The target is an alkylmercury lyase from Actinomycetes, or possibly one domain of it.

Target sequence: MRVEMLIVPDCPNGPVLKERLELVLAGRTDVELAEHVVEGQAEAERRGMHGSPTLLVDGRDPFAEPDAPATVSCRLYRSADGRIGGAPSMEELRRVLGIPGTGTGGADRAAGRAG

Starting binder: MKAYEFLKELHKKFRNYEITAEQFLEELMKGKKEGIVKSAEDLEDYYKKTPPEGQPNFEQVKRYFENN

Predicted complex (target, then binder):
Amino acid sequence: MRVEMLIVPDCPNGPVLKERLELVLAGRTDVELAEHVVEGQAEAERRGMHGSPTLLVDGRDPFAEPDAPATVSCRLYRSADGRIGGAPSMEELRRVLGIPGTGTGGADRAAGRAG
Amino acid sequence: MKAYEFLKELHKKFRNYEITAEQFLEELMKGKKEGIVKSAEDLEDYYKKTPPEGQPNFEQVKRYFENN
């Protein structure tokens, strides 16, 4: 599974998303995690950035809204409780990455079977 | 107060990390209720003149403004 973070320079929510991804993906050996700094509209369009930070899972934005234009602006994320933040919650990340959401925050997933 | 001046000051606070995204949307909706920001056209006029870097995503703000 390939996971990519798209961020703009000096995005304060980039480190937030990175930390959350590291926690959610802890113990996974089957995941490639990459970070790309996007510096302009043309690159945002090529990479599919829908605001900073954007998460891509196997090349697709799991939080994409229909027909959302590419942009280097700050992205808003709505959690299940209706709160608005600058990055996806741990719960949302577990859901879109296919990781069981049981237990306390920081609980590691069981290692997958090597295939 | 003109919509543009209200929006400019509100976005400055967001860009400077003085308010959260949630607080930004709350203040925007207060401006709507008070008649300062009358329509999504006022938002569009501001965003046309402002670089997107450091600003909240225009389409997300517009949708929130129109649906709340």
């Amino acid at each position: 599974m390939r996971v990519e973070m798209l961020i703009v320079p000096d995005c304060p929510n980039g480190p937030v998303l990175k930390e959350r991804l590291e926690l959610v993906l802890a113990g996974r050996t089957d995941v490639e995690l990459a970070e790309h700094v996007v510096e302009g509209q043309a690159e945002a369009e090529r990479r599919g950035m829908h605001g900073s930070p954007t998460l891509l899972v196997d090349g697709r934005d799991p939080f994409a809204e229909p027909d959302a234009p590419a942009t280097v602006s700050c992205r808003l994320y709505r959690s299940a409780d209706g709160r608005i933040g600058g990055a996806p919650s741990m719960e949302e990340l577990r859901r879109v990455l296919g990781i069981p959401g049981t237990g306390t925050g920081g609980a590691d997933r069981a290692a997958g079977r090597a295939g | 107060m003109k919509a543009y001046e209200f929006l400019k000051e509100l976005h400055k606070k967001f860009r400077n990390y003085e308010i959260t995204a949630e607080q930004f949307l709350e203040e925007l909706m207060k401006g709507k209720k008070e008649g300062i920001v009358k329509s999504a056209e006022d938002l569009e006029d501001y965003y046309k003149k402002t670089p997107p870097e450091g600003q909240p995503n225009f389409e997300q703000v517009k949708r929130y403004f129109e649906n709340n």

Every structure here is a prediction, and every binding outcome is computed from those structures rather than measured.

## Mutant 1: Ala21 to leucine

The first mutant puts leucine in place of Ala21, a residue in the binder's second helix that only grazes target Leu76 and Ile84. Predicted affinity falls far below that of the starting design. The leucine rests against target Leu76 and Gly85, but the binder shifts and its Glu59 loses contact with target Pro69. There is probably too little room here for a larger side chain.

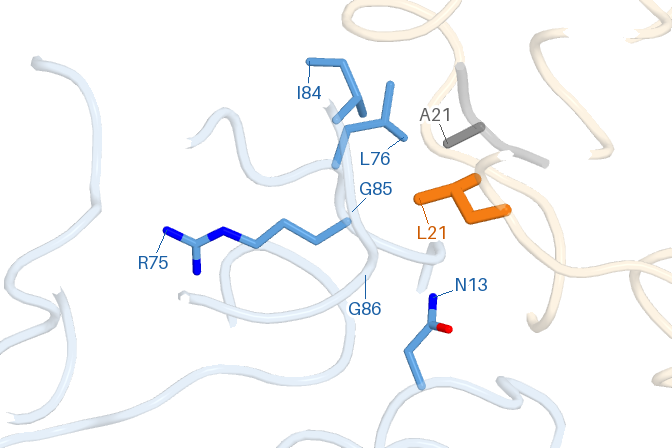
Leucine (orange) in place of Ala21 (gray), with target residues in blue, including Leu76, Ile84 and Gly85. Here and below, any dashes link polar atoms that lie close in one sampled model; only those that persist from model to model count as bonds in the text.

## Mutant 2: Glu22 to tyrosine

Next is tyrosine in place of Glu22, which forms a salt bridge from helix 2 to target Arg83. This scores far below the starting design. The ring only brushes target Ile84, which apparently cannot make up for the lost charge pair.

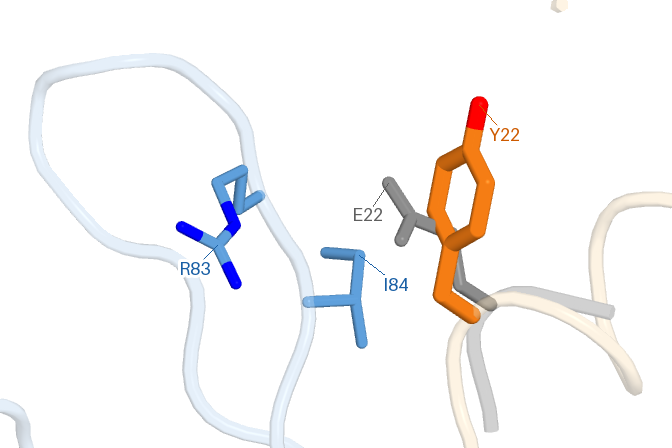
Tyrosine in place of Glu22, beside target Arg83 and Ile84.

## Mutant 3: Gln60 to tyrosine

In helix 4, binder Gln60 lies against target Leu76 and hydrogen bonds to its backbone. Tyrosine in place of Gln60 is predicted to be deleterious. The ring keeps the contact with Leu76 but loses the hydrogen bond, a likely source of the penalty.

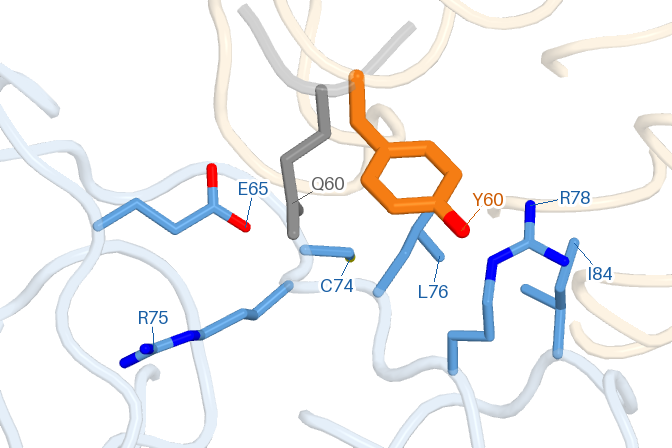
Tyrosine in place of Gln60, with target residues including Glu65, Leu76 and Arg78.

## Mutant 4: Gln60 to tryptophan

Tryptophan in place of Gln60 brings a larger ring to the same spot by target Leu76. The mutant scores below the starting design. Tryptophan reaches both Leu76 and Ile84 on the target, yet the backbone hydrogen bond is gone again. Extra nonpolar contact seems a poor trade for it.

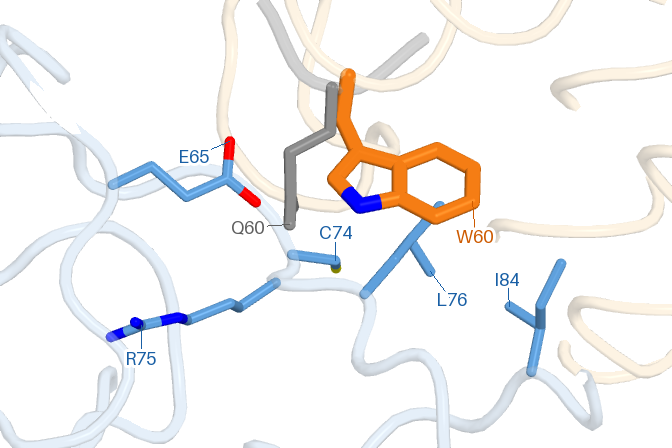
Tryptophan in place of Gln60, with target residues including Leu76 and Ile84.

## Mutant 5: Phe14 to asparagine

This mutant has asparagine in place of Phe14, whose ring extends from helix 1 to cover target Cys74. Predicted affinity falls sharply. Asparagine makes no lasting contact with the target, and is probably too short and polar to stand in for an aromatic ring against a cysteine.

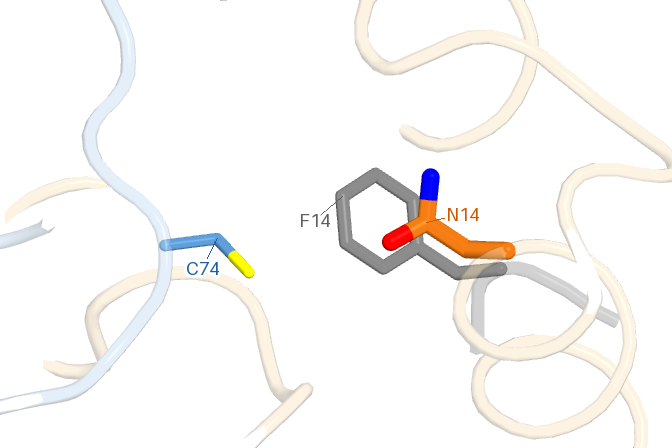
Asparagine in place of Phe14, near target Cys74.

## Mutant 6: Asn57 to leucine

Binder Asn57 sits in a loop, with its backbone hydrogen bonded to the backbone of target Cys74. Leucine in place of Asn57 is predicted to be strongly deleterious. The mutant cannot be placed reliably on the target, so its contacts are unknown. Although the original bond uses only backbone atoms, the asparagine side chain may help shape the loop that presents them.

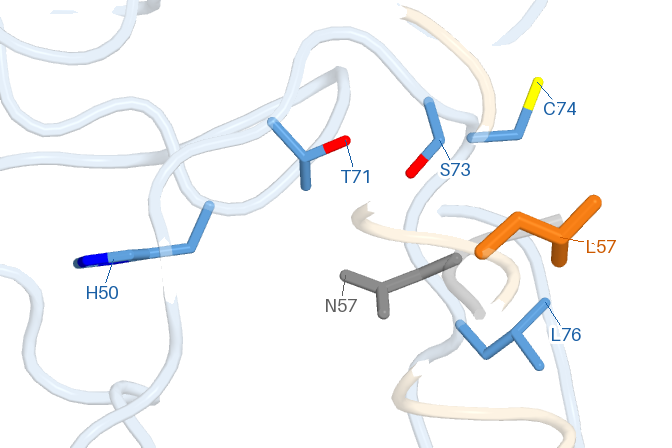
Leucine in place of Asn57, with the mutant laid onto the earlier design's pose near target His50, Ser73 and Cys74.

## Mutant 7: Phe58 to valine

Here valine goes in place of Phe58, a helix 4 residue with no consistent target contact. Predicted affinity falls. Valine just grazes target Ser73, which does not explain the result. One possibility is that the phenylalanine supports the binder's own fold.

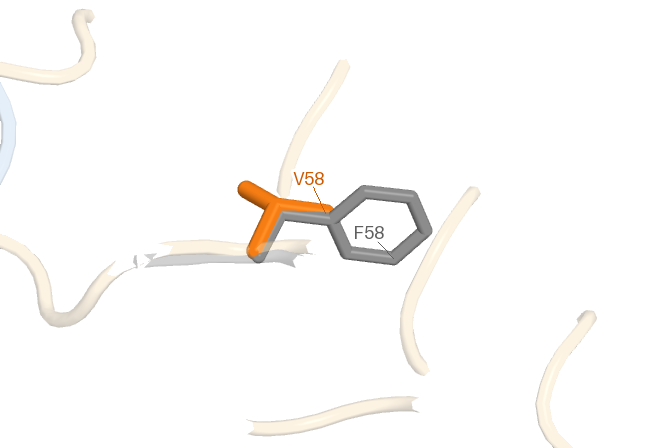
Valine in place of Phe58, with no target residue close enough to be drawn.

## Mutant 8: Tyr17 to arginine

The next mutation is arginine in place of Tyr17, a loop residue resting on target Pro12. Predicted affinity rises, and this mutant replaces the starting design as the running best. Arginine keeps the proline contact and adds a hydrogen bond to the backbone of target Asp10. Its long aliphatic stem can plausibly do the ring's packing job while its guanidinium tip reaches a carbonyl.

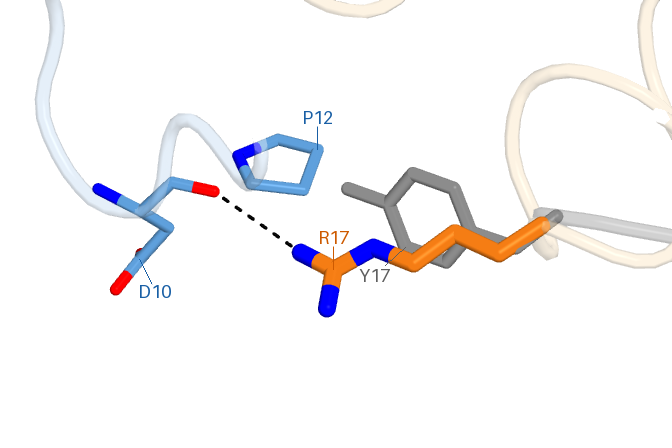
Arginine in place of Tyr17, beside target Asp10 and Pro12.

## Mutant 9: Phe14 to isoleucine

With binder Arg17 carried forward, isoleucine goes in place of Phe14, the ring over target Cys74. The result scores far below the running best. Like asparagine, isoleucine fails to hold a target contact. Hydrophobicity alone therefore seems insufficient, and the reach or flat face of the ring probably matters.

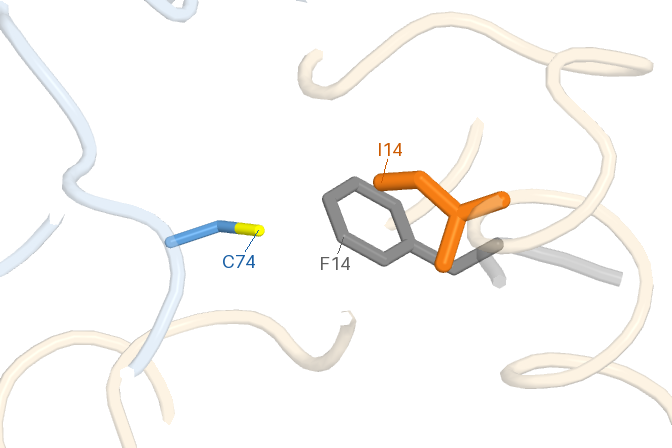
Isoleucine in place of Phe14, near target Cys74.

## Mutant 10: Gln60 to glutamate

Glutamate in place of Gln60 keeps the shape of the side chain that bonds to target Leu76, while adding a negative charge. Predicted affinity falls steeply. Both the packing and the hydrogen bond at Leu76 survive, though binder Arg17 loses its bond to target Asp10. The charge is the likely problem, since it is costly to shield from water and target Glu65 is in the neighborhood.

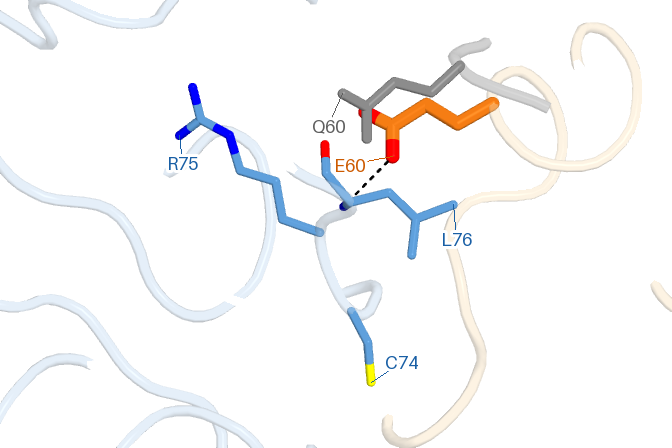
Glutamate in place of Gln60, beside target Cys74, Arg75 and Leu76.

## Mutant 11: Asn57 to phenylalanine

This time phenylalanine goes in place of Asn57, the backbone partner of target Cys74. It scores far below the running best. As with leucine, no trustworthy bound arrangement emerges, which suggests that this loop position tolerates bulky nonpolar side chains poorly.

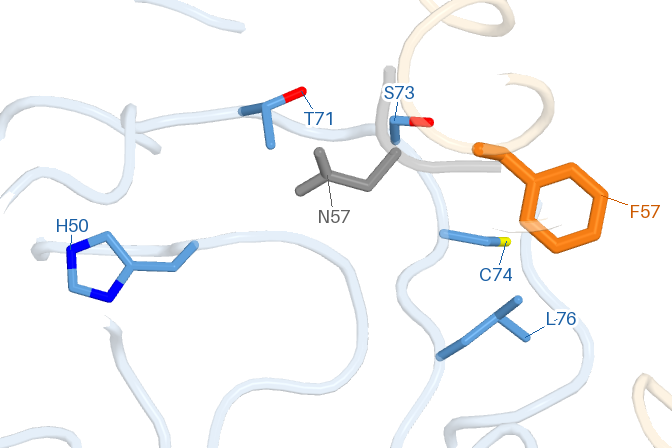
Phenylalanine in place of Asn57, with target residues including His50, Thr71 and Cys74.

## Mutant 12: Arg17 to lysine

Binder Arg17 touches target Pro12 and bonds to the backbone of target Asp10. Lysine in place of Arg17, which preserves the positive charge, is predicted to be deleterious. It keeps the proline contact but, like the original tyrosine, lacks the hydrogen bond. Arginine's advantage may thus lie in the reach and geometry of its guanidinium group more than in its charge.

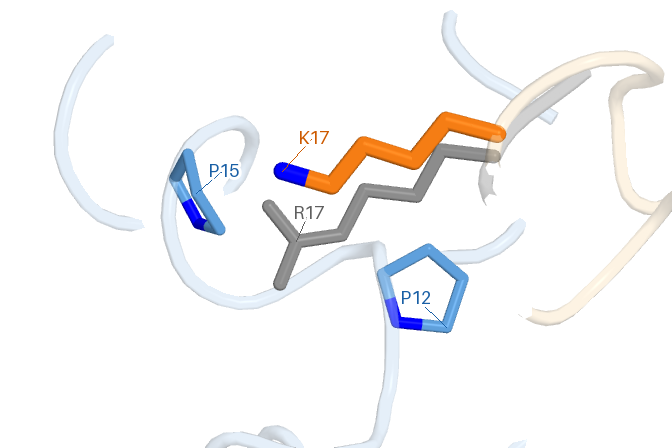
Lysine in place of Arg17, with the old binder laid onto the new pose near target Pro12 and Pro15.

## Mutant 13: Asn57 to glutamine

Glutamine in place of Asn57 lengthens the side chain by one methylene where the binder's backbone pairs with target Cys74. Predicted affinity falls, though less than with the nonpolar replacements. The backbone bond holds, and glutamine adds a contact with target Thr71. An amide appears to preserve the binding mode, with the shorter one fitting better.

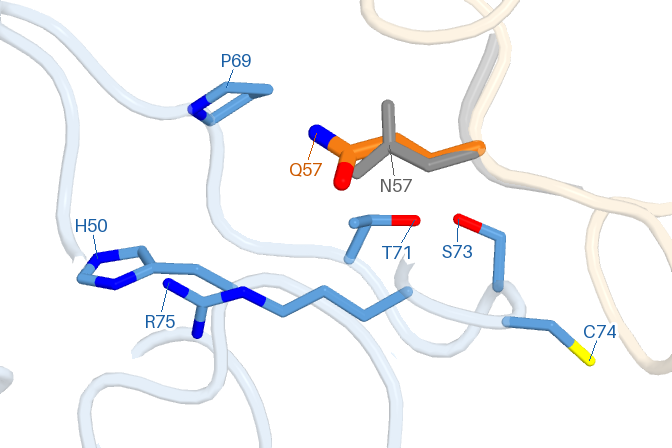
Glutamine in place of Asn57, with target residues including His50, Thr71 and Cys74.

## Mutant 14: Gln60 to lysine

Lysine in place of Gln60 puts a positive charge at the contact with target Leu76. This is predicted to be strongly deleterious. Lysine forms a salt bridge with target Glu65 but gives up both interactions with Leu76, while binder Arg17 moves its hydrogen bond from target Asp10 to Pro12. The new charge pair seems to be worth much less than what it displaces.

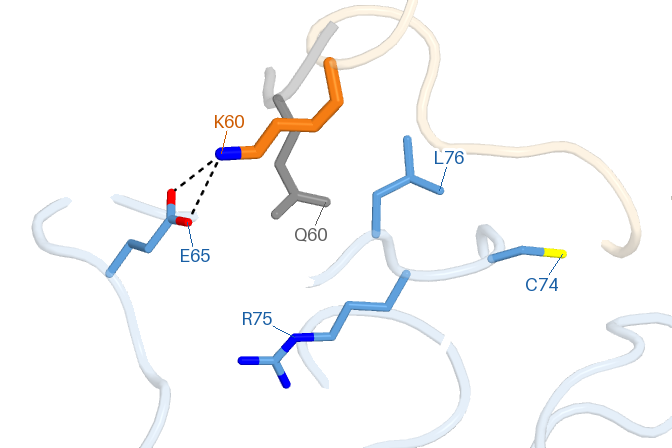
Lysine in place of Gln60, with target Glu65, Cys74, Arg75 and Leu76.

## Mutant 15: Arg63 to aspartate

Further along helix 4, aspartate goes in place of Arg63, the salt bridge partner of target Glu65. The mutant scores below the running best. Aspartate finds no stable partner on the target, and binder Arg17 loses its bond to target Asp10. Removing the bridge and leaving an acid facing another acid would reasonably account for the drop.

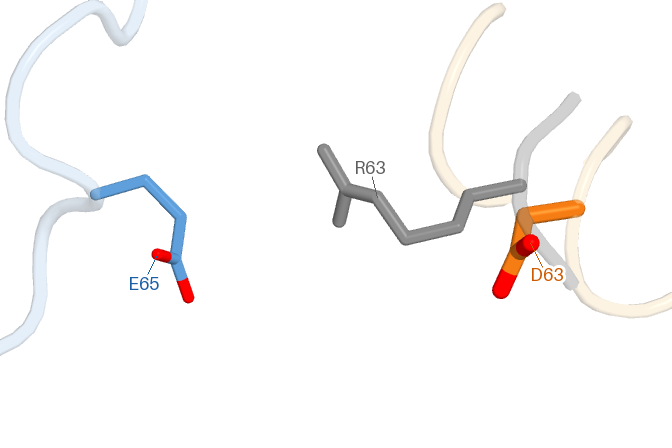
Aspartate in place of Arg63, near target Glu65.

## Mutant 16: Gln60 to aspartate

Aspartate in place of Gln60 offers target Leu76 a shorter, acidic partner. Predicted affinity falls a long way. The packing and backbone hydrogen bond at Leu76 remain, while the bond from binder Arg17 to target Asp10 disappears. This echoes glutamate and again points to an unwelcome charge.

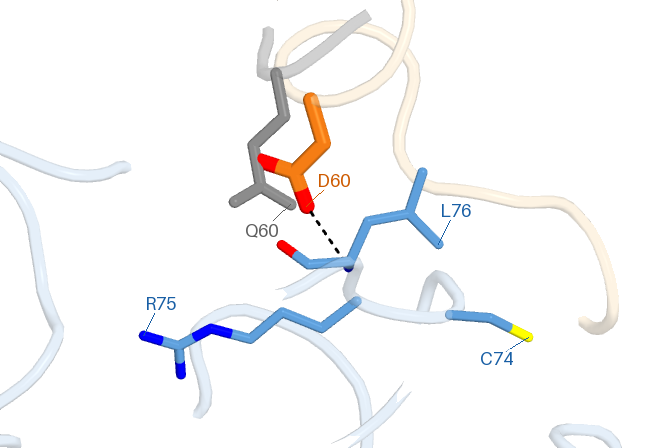
Aspartate in place of Gln60, beside target Cys74, Arg75 and Leu76.

## Mutant 17: Glu59 to tyrosine

This mutant has tyrosine in place of Glu59, a helix 4 residue that leans on target Pro69. The mutation is predicted to be beneficial, and it joins Arg17 in the running best. Tyrosine lies along target Glu65, Asp67, Ala68 and Pro69 and hydrogen bonds to the backbone of target Pro66. A broad ring with a polar tip probably suits this loop, and removing a negative charge near two target acids may also help.

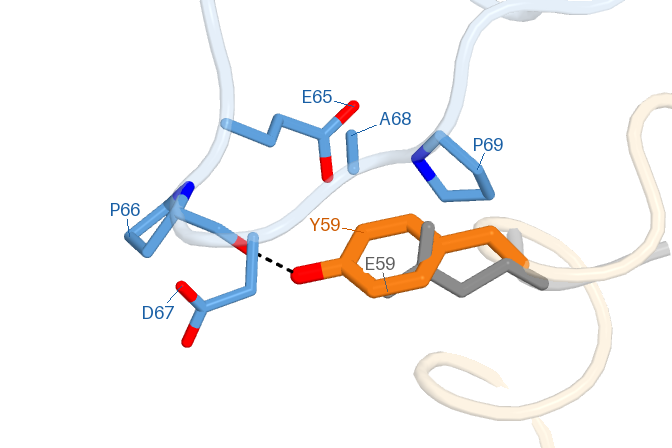
Tyrosine in place of Glu59, along the target stretch from Glu65 to Pro69.

## Mutant 18: Gln60 to aspartate, beside Tyr59

Aspartate in place of Gln60 returns, now next to binder Tyr59. In this background the glutamine hydrogen bonds to target Glu65 as well as engaging target Leu76. The mutant scores far below the running best. Aspartate keeps the Leu76 interactions but not the Glu65 bond, and Tyr59 loses its hold on target Pro66, Asp67 and Ala68. Repulsion from the acidic loop may be disturbing the neighboring contacts.

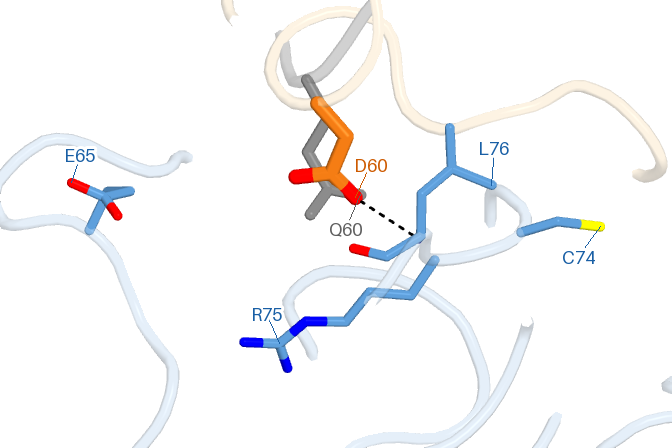
Aspartate in place of Gln60, with target Glu65, Cys74, Arg75 and Leu76.

## Mutant 19: Val61 to methionine

Methionine goes in place of Val61, a helix 4 residue in only marginal contact with target Leu76. Predicted affinity falls sharply. Methionine touches Leu76 just as lightly, so the contacts offer no explanation. The longer side chain might disrupt packing within the binder.

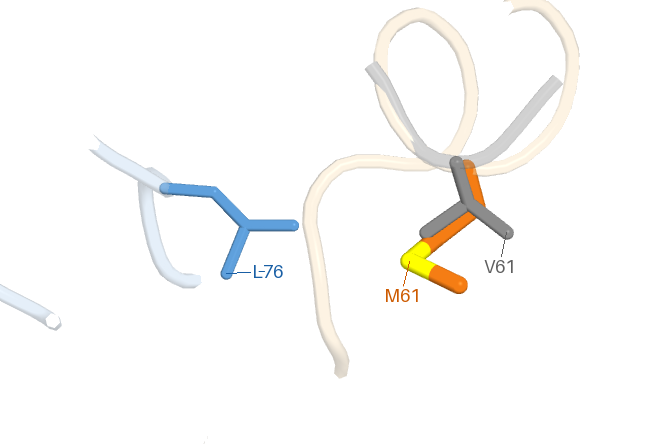
Methionine in place of Val61, near target Leu76.

## The overall best and what the target wants

The best design carries arginine in place of Tyr17 and tyrosine in place of Glu59. Its predicted affinity is far above that of the starting design, and its interface is modelled with confidence.

Final binder: MKAYEFLKELHKKFRNREITAEQFLEELMKGKKEGIVKSAEDLEDYYKKTPPEGQPNFYQVKRYFENN

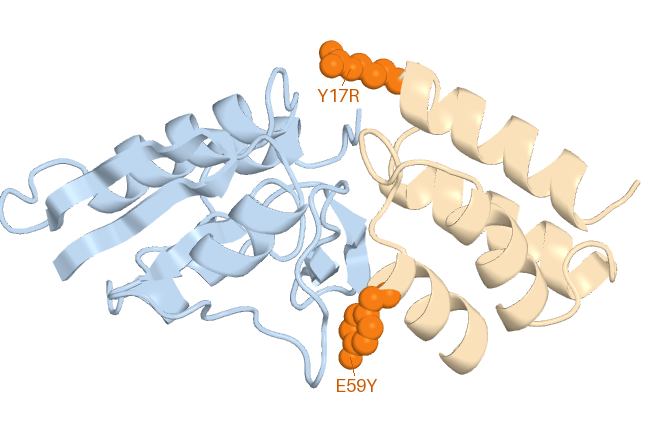
The whole final complex, with the target in pale blue, the binder in pale orange and the side chains that differ from the start as orange spheres.

The predictions favor a binder anchored on the target loop from Val72 to Leu76. Binder Gln55 and Asn57 pair with the backbone of target Cys74, binder Phe14 covers that cysteine, and binder Pro52 and Glu53 rest on target Val72. Among the residues tried, position 14 does best with an aromatic ring, and position 57 with asparagine, which in the final model also bonds to the backbone of target His50. Position 60 prefers neutral glutamine, linking target Leu76 and Glu65. Aromatic rings there lower predicted affinity, and charges of either sign lower it far more.

Around that center, the models favor tyrosine at binder position 59 and arginine at 63, both facing the target's acidic loop around Glu65. They also favor glutamate at 22 against target Arg83, with binder Leu25 alongside on target Ile84. Arginine is preferred at 17, over target Pro12, although its bond to target Asp10 comes and goes and is absent from the final model, so that explanation stays tentative.

The predictions argue against added bulk at binder Ala21, large nonpolar residues at 57 and breaking either salt bridge. They also favor keeping binder Phe58 and Val61, where the replacements tried lower predicted affinity even though these residues have little contact with the target.